Mutations in an antibody Fv designed against a DUF2007 domain-containing protein

The target is a DUF2007 domain-containing protein from Flavobacteriaceae.

Target sequence: MKNNSDTLVTVLTASLIHEIHIAKALLANEGINSFIFDENITTTIGTAFVDGYKLKVNARDFDNAKQLLLDLNTDE

Starting Fv, numbered sequentially along each chain: VH: QVQLVQSGAEVKKPGASVKVSCKAFGYIFTFDYMHWVRQAPGQGLEWVGIILPRSGGTNYAQKFQGRVTMTRDTSISTAYMELSRLRSDDTAVYYCARDNIFISALDIWGQGTMVTVSS VL: DIQMTQSPSSVSASVGDRVTIACRASESLGADLNWYQQRPGKAPQLLIYAAFLLDSGVPSRFSGSGSGTDFTLTINSLQPEDFATYYCQQSQGGIVTFGGGTKLEIK

A model of the two together, with the target as the first chain:
Amino acid sequence: MKNNSDTLVTVLTASLIHEIHIAKALLANEGINSFIFDENITTTIGTAFVDGYKLKVNARDFDNAKQLLLDLNTDE
Amino acid sequence: QVQLVQSGAEVKKPGASVKVSCKAFGYIFTFDYMHWVRQAPGQGLEWVGIILPRSGGTNYAQKFQGRVTMTRDTSISTAYMELSRLRSDDTAVYYCARDNIFISALDIWGQGTMVTVSS
Amino acid sequence: DIQMTQSPSSVSASVGDRVTIACRASESLGADLNWYQQRPGKAPQLLIYAAFLLDSGVPSRFSGSGSGTDFTLTINSLQPEDFATYYCQQSQGGIVTFGGGTKLEIK
Repeated sequence: MKNNSDTLVTVLTASLIHEIHIAKALLANEGINSFIFDENITTTIGTAFVDGYKLKVNARDFDNAKQLLLDLNTDE
Repeated sequence: QVQLVQSGAEVKKPGASVKVSCKAFGYIFTFDYMHWVRQAPGQGLEWVGIILPRSGGTNYAQKFQGRVTMTRDTSISTAYMELSRLRSDDTAVYYCARDNIFISALDIWGQGTMVTVSS
Repeated sequence: DIQMTQSPSSVSASVGDRVTIACRASESLGADLNWYQQRPGKAPQLLIYAAFLLDSGVPSRFSGSGSGTDFTLTINSLQPEDFATYYCQQSQGGIVTFGGGTKLEIK
């Protein structure tokens, strides 16, 4: 049986890399490790889809990370 | 309550165009992404494309490139999908669905809009 | 594009049964796989995201497992309202692909 608590799960998808860096810094300030995945692709004609940044956390941190990031958005 | 409400059913002739609307309620329209997904009678789900309401950026399934245009009006929290040069195999229910960026999943779906293409 | 293969395409079962539905991706997804339920005549509804996390309000008899290319949805102690079609879905690289669906029918 796999240990789901160590599985990396997406907690934020973003189009701009600076949004991901802000979120990563917020989580780090709360002691939550997070990892940036760049899934942008180039289409057949050479255009890139820029909404492929994902921020991932260990599954054990997902609920706390999600709540922290949701709290940031409600302050906007 | 968070919900997506779509425009009503359409009957079109081959070669025509259709524009379906999807109005968002109960959340900040520009925070999340919007997908369009269709389902022909008795068939599975087929992704048409995505629009990012904040920027207006889009990405379409290759099958629909050149025939689909997705737009939005952020002042009324409404997304649109227009499909041109309709043919009989475009007959389907068209859904809008919110991509919740915090879970990366389509967590809210519209009720669907039946588009029938017949001569 | 990433191909998604669901099996079986249909399954007949009785209330109280345990049912397992498989989804296979042509490329590794990590845990970025979602499951949807569609009751007849209704829009799809999210069940599971991140392969194994239940959406709010989803009964605990539903569970998901897997990572990489092989994923399963399990329904323990089937209830009458669970007879529906189930779809897996991936969105790696901003392109969405659904599995072909698995129709769960009453025996």

All structures and outcomes described here are model predictions, and none has been tested by experiment.

Round 1 introduces VH F102W, which gives a much poorer predicted binder than the starting Fv, the initial reference. VH Phe102 in CDR-H3 rests against target Leu12, Leu69, Leu70 and Asn73. The variant cannot be placed reliably, possibly because the larger indole does not fit this leucine-rich patch.

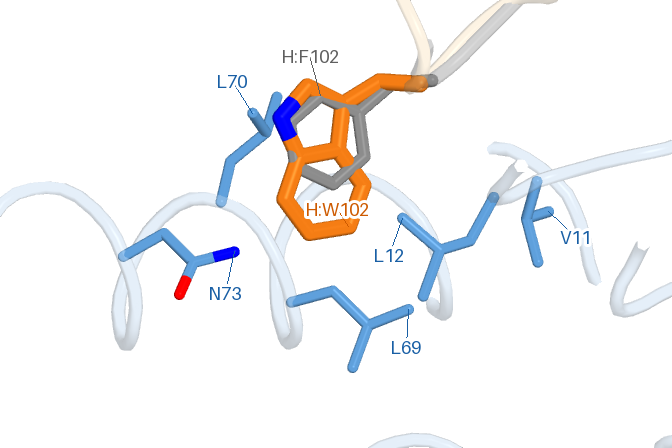
VH F102W near target Leu12, Leu69, Leu70 and Asn73, with the old side chain gray, the new one orange and target residues blue. Here and below, any dashes link polar atoms that lie close in one sampled model; the text goes by what most predictions agree on, which may be fewer bonds.

In round 2, VH F31R + S104D is a better predicted binder and becomes the reference. In CDR-H1, Phe31 lay against target Asn73 and Glu76, whereas Arg31 only grazes target Leu70. VH Asp104 keeps the serine's contact with target Thr10 and adds a salt bridge to target Lys54. Target Asp51 now touches VH Tyr33 but lies near the like charges of VH Asp99 and Asp104. The salt bridge plausibly helps, although neither mutation is tested alone.

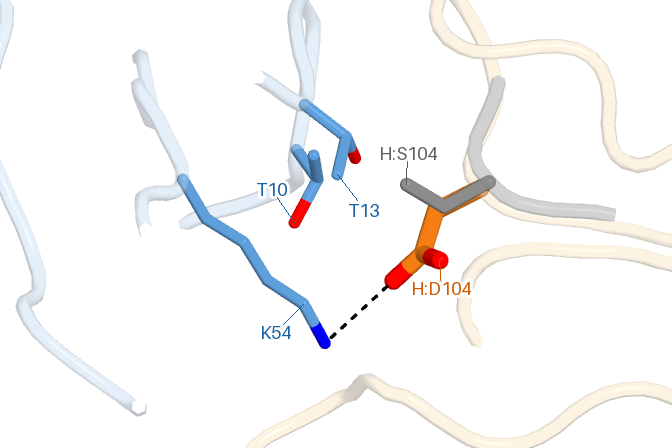
VH S104D with target Thr10, Thr13 and Lys54.

Round 3 tests VL F52M, and the result is a far poorer predicted binder. VL Phe52 in CDR-L2 contacts target Asn4, Thr7, Val9 and Ala59. Methionine yields no dependable complex, suggesting that a flexible hydrophobic chain cannot stand in for the flat ring.

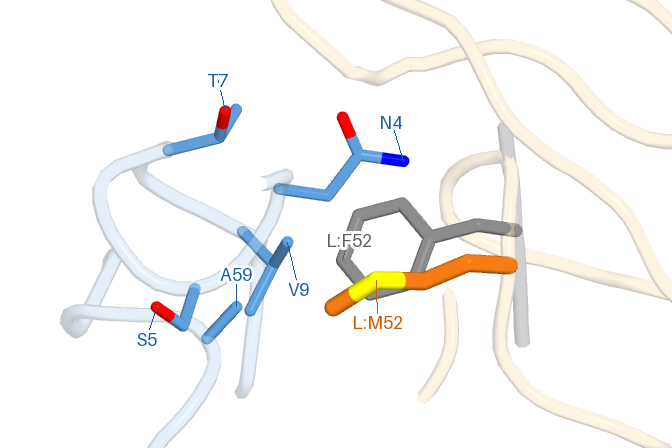
VL F52M with target Asn4, Thr7, Val9 and Ala59.

VH I103Q + D104N, in round 4, is a much poorer predicted binder. The pair replaces the isoleucine lying against target Lys66 and removes the charge paired with target Lys54. Either loss could matter, and the model is too uncertain to show new contacts.

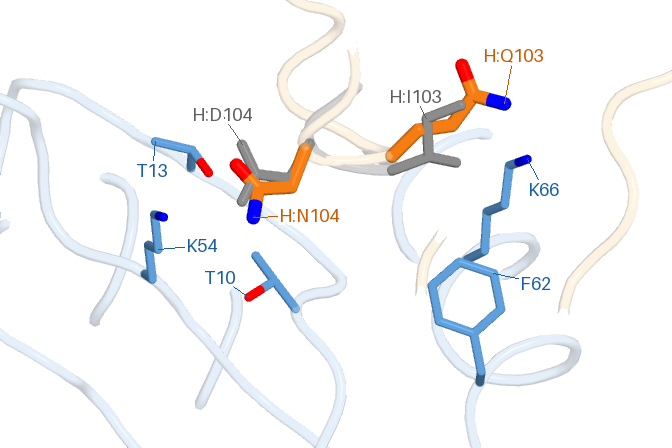
VH I103Q + D104N with target Thr10, Lys54, Phe62 and Lys66.

Round 5 makes VH D99L, producing a better predicted binder that is carried forward as the reference. VH Asp99 in CDR-H3 sat near target Asp51, while the leucine only brushes target Thr13, so relief of charge repulsion is the likely benefit. VH Asp104 is also no longer close to target Asp51. The gain comes despite lost contacts between VH Tyr33 and target Asp51, and between VH Ile103 and target Lys66.

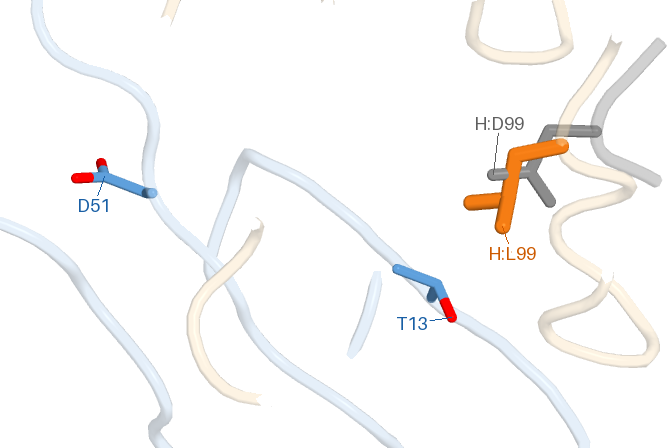
VH D99L with target Thr13 and Asp51.

With VL D32W in round 6, the Fv is a far poorer predicted binder. VL Asp32 in CDR-L1 hydrogen-bonds to target Thr10 and forms salt bridges with target Lys54 and Lys56, though target Glu39 is nearby. The variant has no reliable placement, probably because a bulky neutral ring cannot replace these polar interactions.

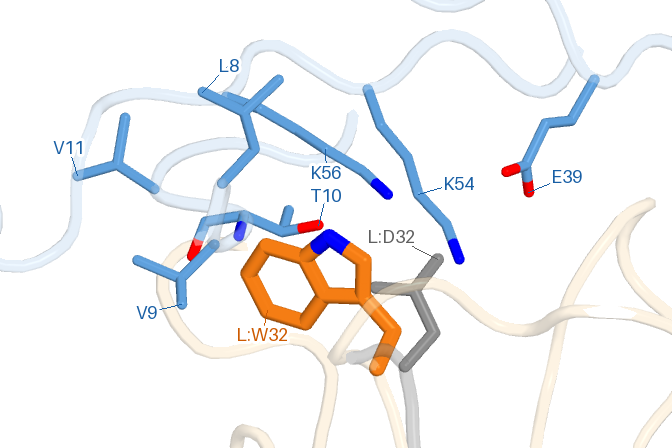
VL D32W, overlaid on the reference pose, with target Thr10, Glu39, Lys54 and Lys56.

Round 7, VH G57A, leaves predicted binding about the same, and the reference is kept. VH Gly57 in CDR-H2 lightly touches target Ala48 and Val50, and the alanine is similarly marginal beside target Phe49 and Val50. A methyl group appears to be tolerated without adding useful packing.

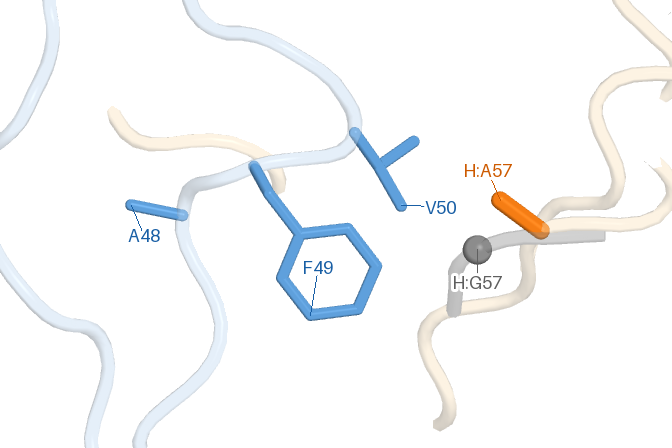
VH G57A with target Ala48, Phe49 and Val50.

In round 8, VL Q92R is a comparable predicted binder and is not retained. VL Gln92 in CDR-L3 scarcely reaches target Glu39. Arginine forms a salt bridge with that glutamate but also approaches target Lys56, so attraction and repulsion may cancel.

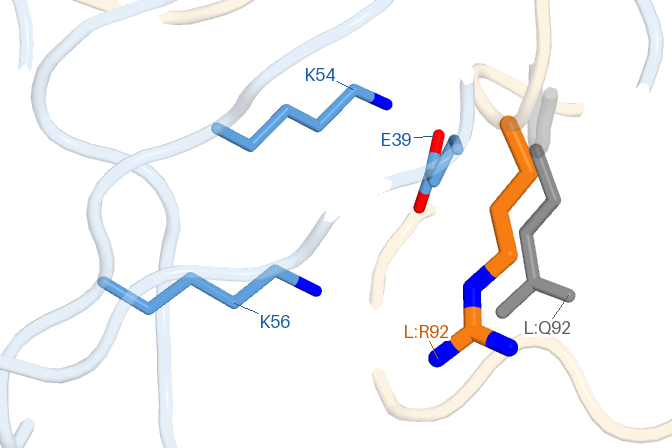
VL Q92R with target Glu39, Lys54 and Lys56.

Round 9 combines VL D32R + F52T and gives a much poorer predicted binder, with no trustworthy complex. Arginine puts a positive charge where aspartate paired with target Lys54 and Lys56, and threonine removes the ring lying against target Val9 and Ala59. Both changes are plausibly harmful, but their effects cannot be separated.

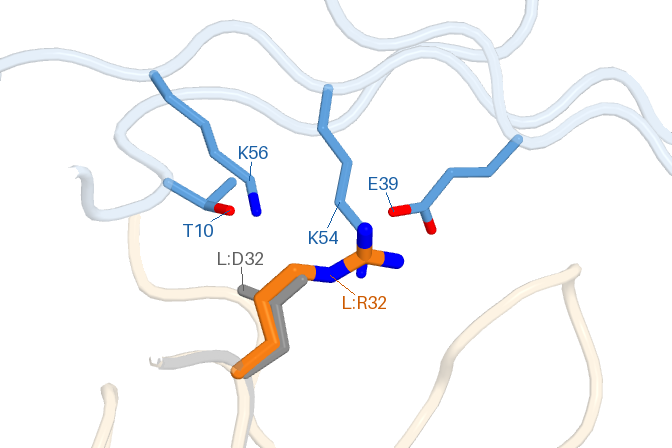
VL D32R, overlaid on the reference pose, with target Thr10, Glu39, Lys54 and Lys56.

VH G57W + I101T, in round 10, is a far poorer predicted binder. VH Ile101 in CDR-H3 sits against target Leu12 and Thr13 and shares a backbone hydrogen bond with the latter. Threonine would make this contact more polar, while tryptophan might crowd the target loop around Ala48 and Val50. The variant's position is uncertain, and either mutation could be responsible.

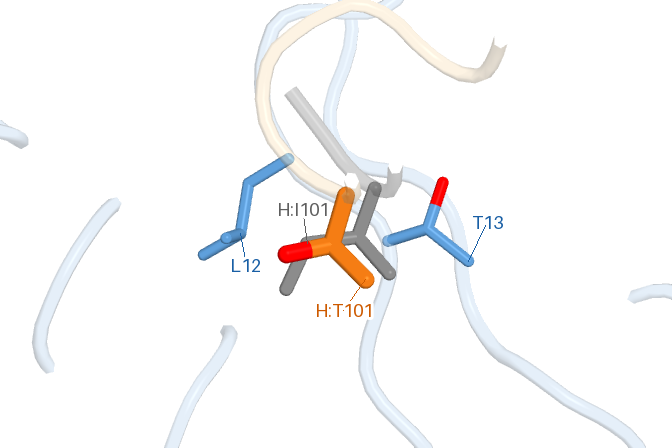
VH I101T with target Leu12 and Thr13.

Round 11 introduces VL G93N, with essentially no change in predicted binding, so the reference stands. The backbone of VL Gly93 hydrogen-bonds to target Glu39, whereas asparagine makes only glancing contact with it. That bond seems to contribute little.

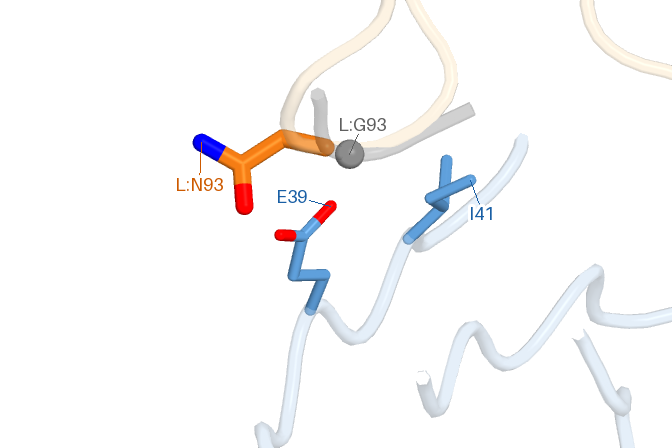
VL G93N with target Glu39 and Ile41.

In round 12, VH F102Y + VL F52H makes a much poorer predicted binder that cannot be positioned with confidence. In the reference, VH Phe102 meets target Leu12, Lys66, Leu69 and Leu70, and VL Phe52 still covers the patch around target Val9. Both replacements are aromatic but more polar, suggesting that aromaticity alone is insufficient at one or both sites.

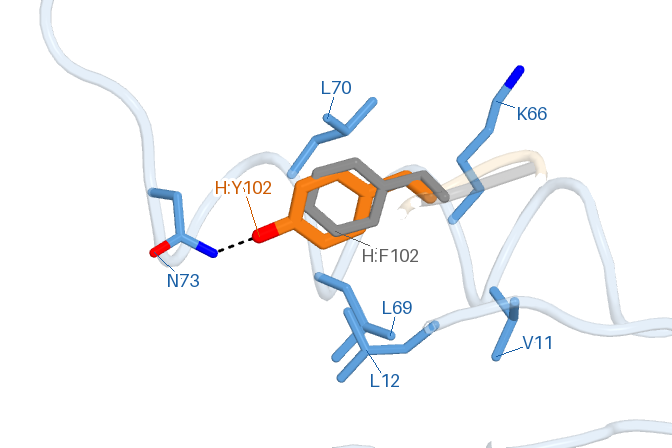
VH F102Y with target Leu12, Lys66, Leu69 and Leu70.

Round 13 tests VH T58L, a similar predicted binder that is not carried forward. At this CDR-H2 position, threonine and leucine both skim target Thr47, Ala48 and Val50. The added hydrophobic surface apparently finds little to bury itself against.

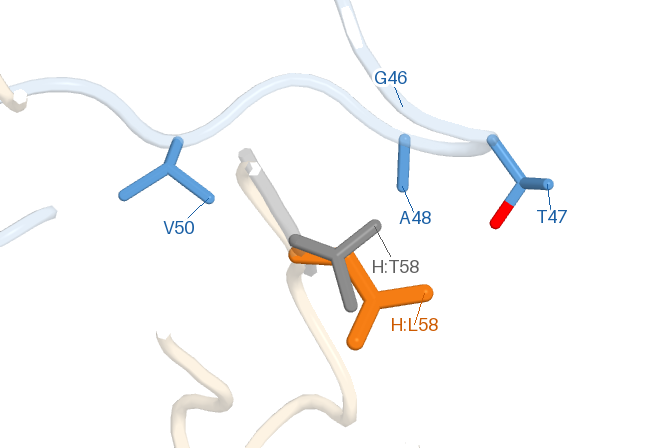
VH T58L with target Thr47, Ala48 and Val50.

VH G57L + VL A31L, in round 14, is a poorer predicted binder. VH Leu57 loses the glycine's light contacts and makes no consistent ones of its own. VL Ala31 grazed target Thr7 and Leu8, whereas VL Leu31 lies against target Asp6 and Thr7, and VL Ser67 also reaches that aspartate. However, VL Phe52 loses target Thr7 and VH Phe102 loses target Lys66. The new packing may come at the expense of more useful contacts, though neither mutation can be singled out.

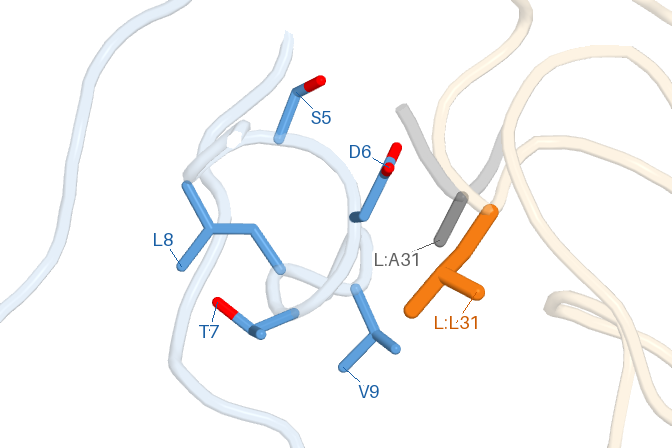
VL A31L with target Asp6, Thr7 and Leu8.

In round 15, VH I101V is about as good a predicted binder as the reference, which is kept. Valine preserves the backbone hydrogen bond and packing with target Thr13 but no longer reaches target Leu12, so that contact appears dispensable.

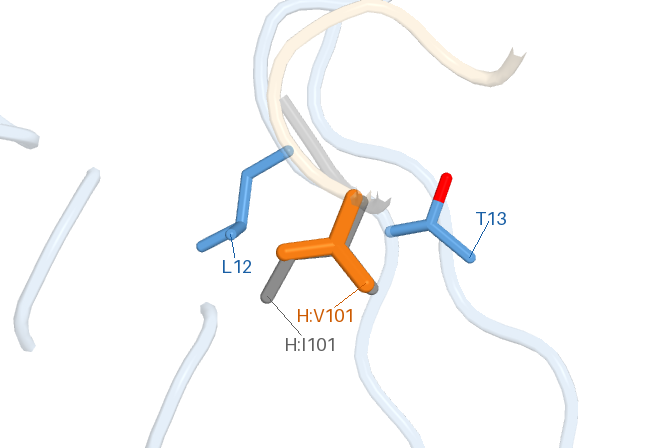
VH I101V with target Leu12 and Thr13.

The best design overall is the round 5 reference, carrying VH F31R + D99L + S104D. It is a far better predicted binder than the starting Fv, and its interface is modelled with moderate confidence.

Final Fv: VH: QVQLVQSGAEVKKPGASVKVSCKAFGYIFTRDYMHWVRQAPGQGLEWVGIILPRSGGTNYAQKFQGRVTMTRDTSISTAYMELSRLRSDDTAVYYCARLNIFIDALDIWGQGTMVTVSS VL: DIQMTQSPSSVSASVGDRVTIACRASESLGADLNWYQQRPGKAPQLLIYAAFLLDSGVPSRFSGSGSGTDFTLTINSLQPEDFATYYCQQSQGGIVTFGGGTKLEIK

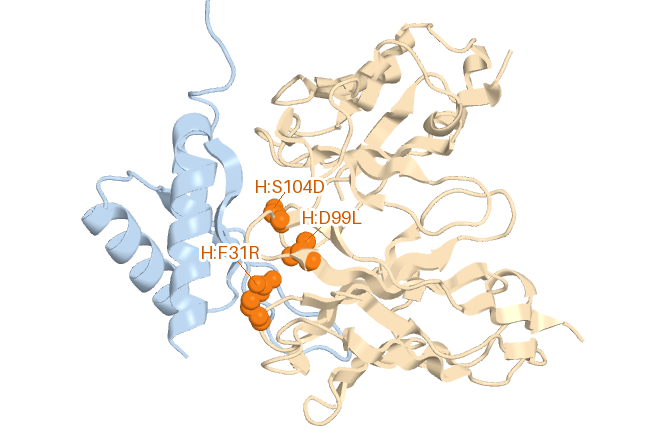
The whole final complex, with the target pale blue, the Fv pale orange and side chains that differ from the start as orange spheres.

The predictions favor phenylalanine at VH 102, against the patch formed by target Leu12, Leu69 and Leu70, and at VL 52, against target Val9 and Ala59. They favor aspartate at VL 32, facing target Lys54 and Lys56, and probably at VH 104, although that position is only changed in pairs. VH 99, near target Asp51 when it is aspartate, does better as an uncharged leucine. VH 101 accepts isoleucine or valine, both hydrophobic and both keeping the backbone bond to target Thr13.

The changes to avoid are enlarging VH Phe102 to tryptophan, removing the VL Phe52 ring, making both rings more polar, and giving up the acidic side chains that face the target lysines. Bulky residues at VH 57 are suspect but never tested alone. The single mutations tried at VH 57, VH 58, VL 92 and VL 93 are tolerated and bring no predicted gain.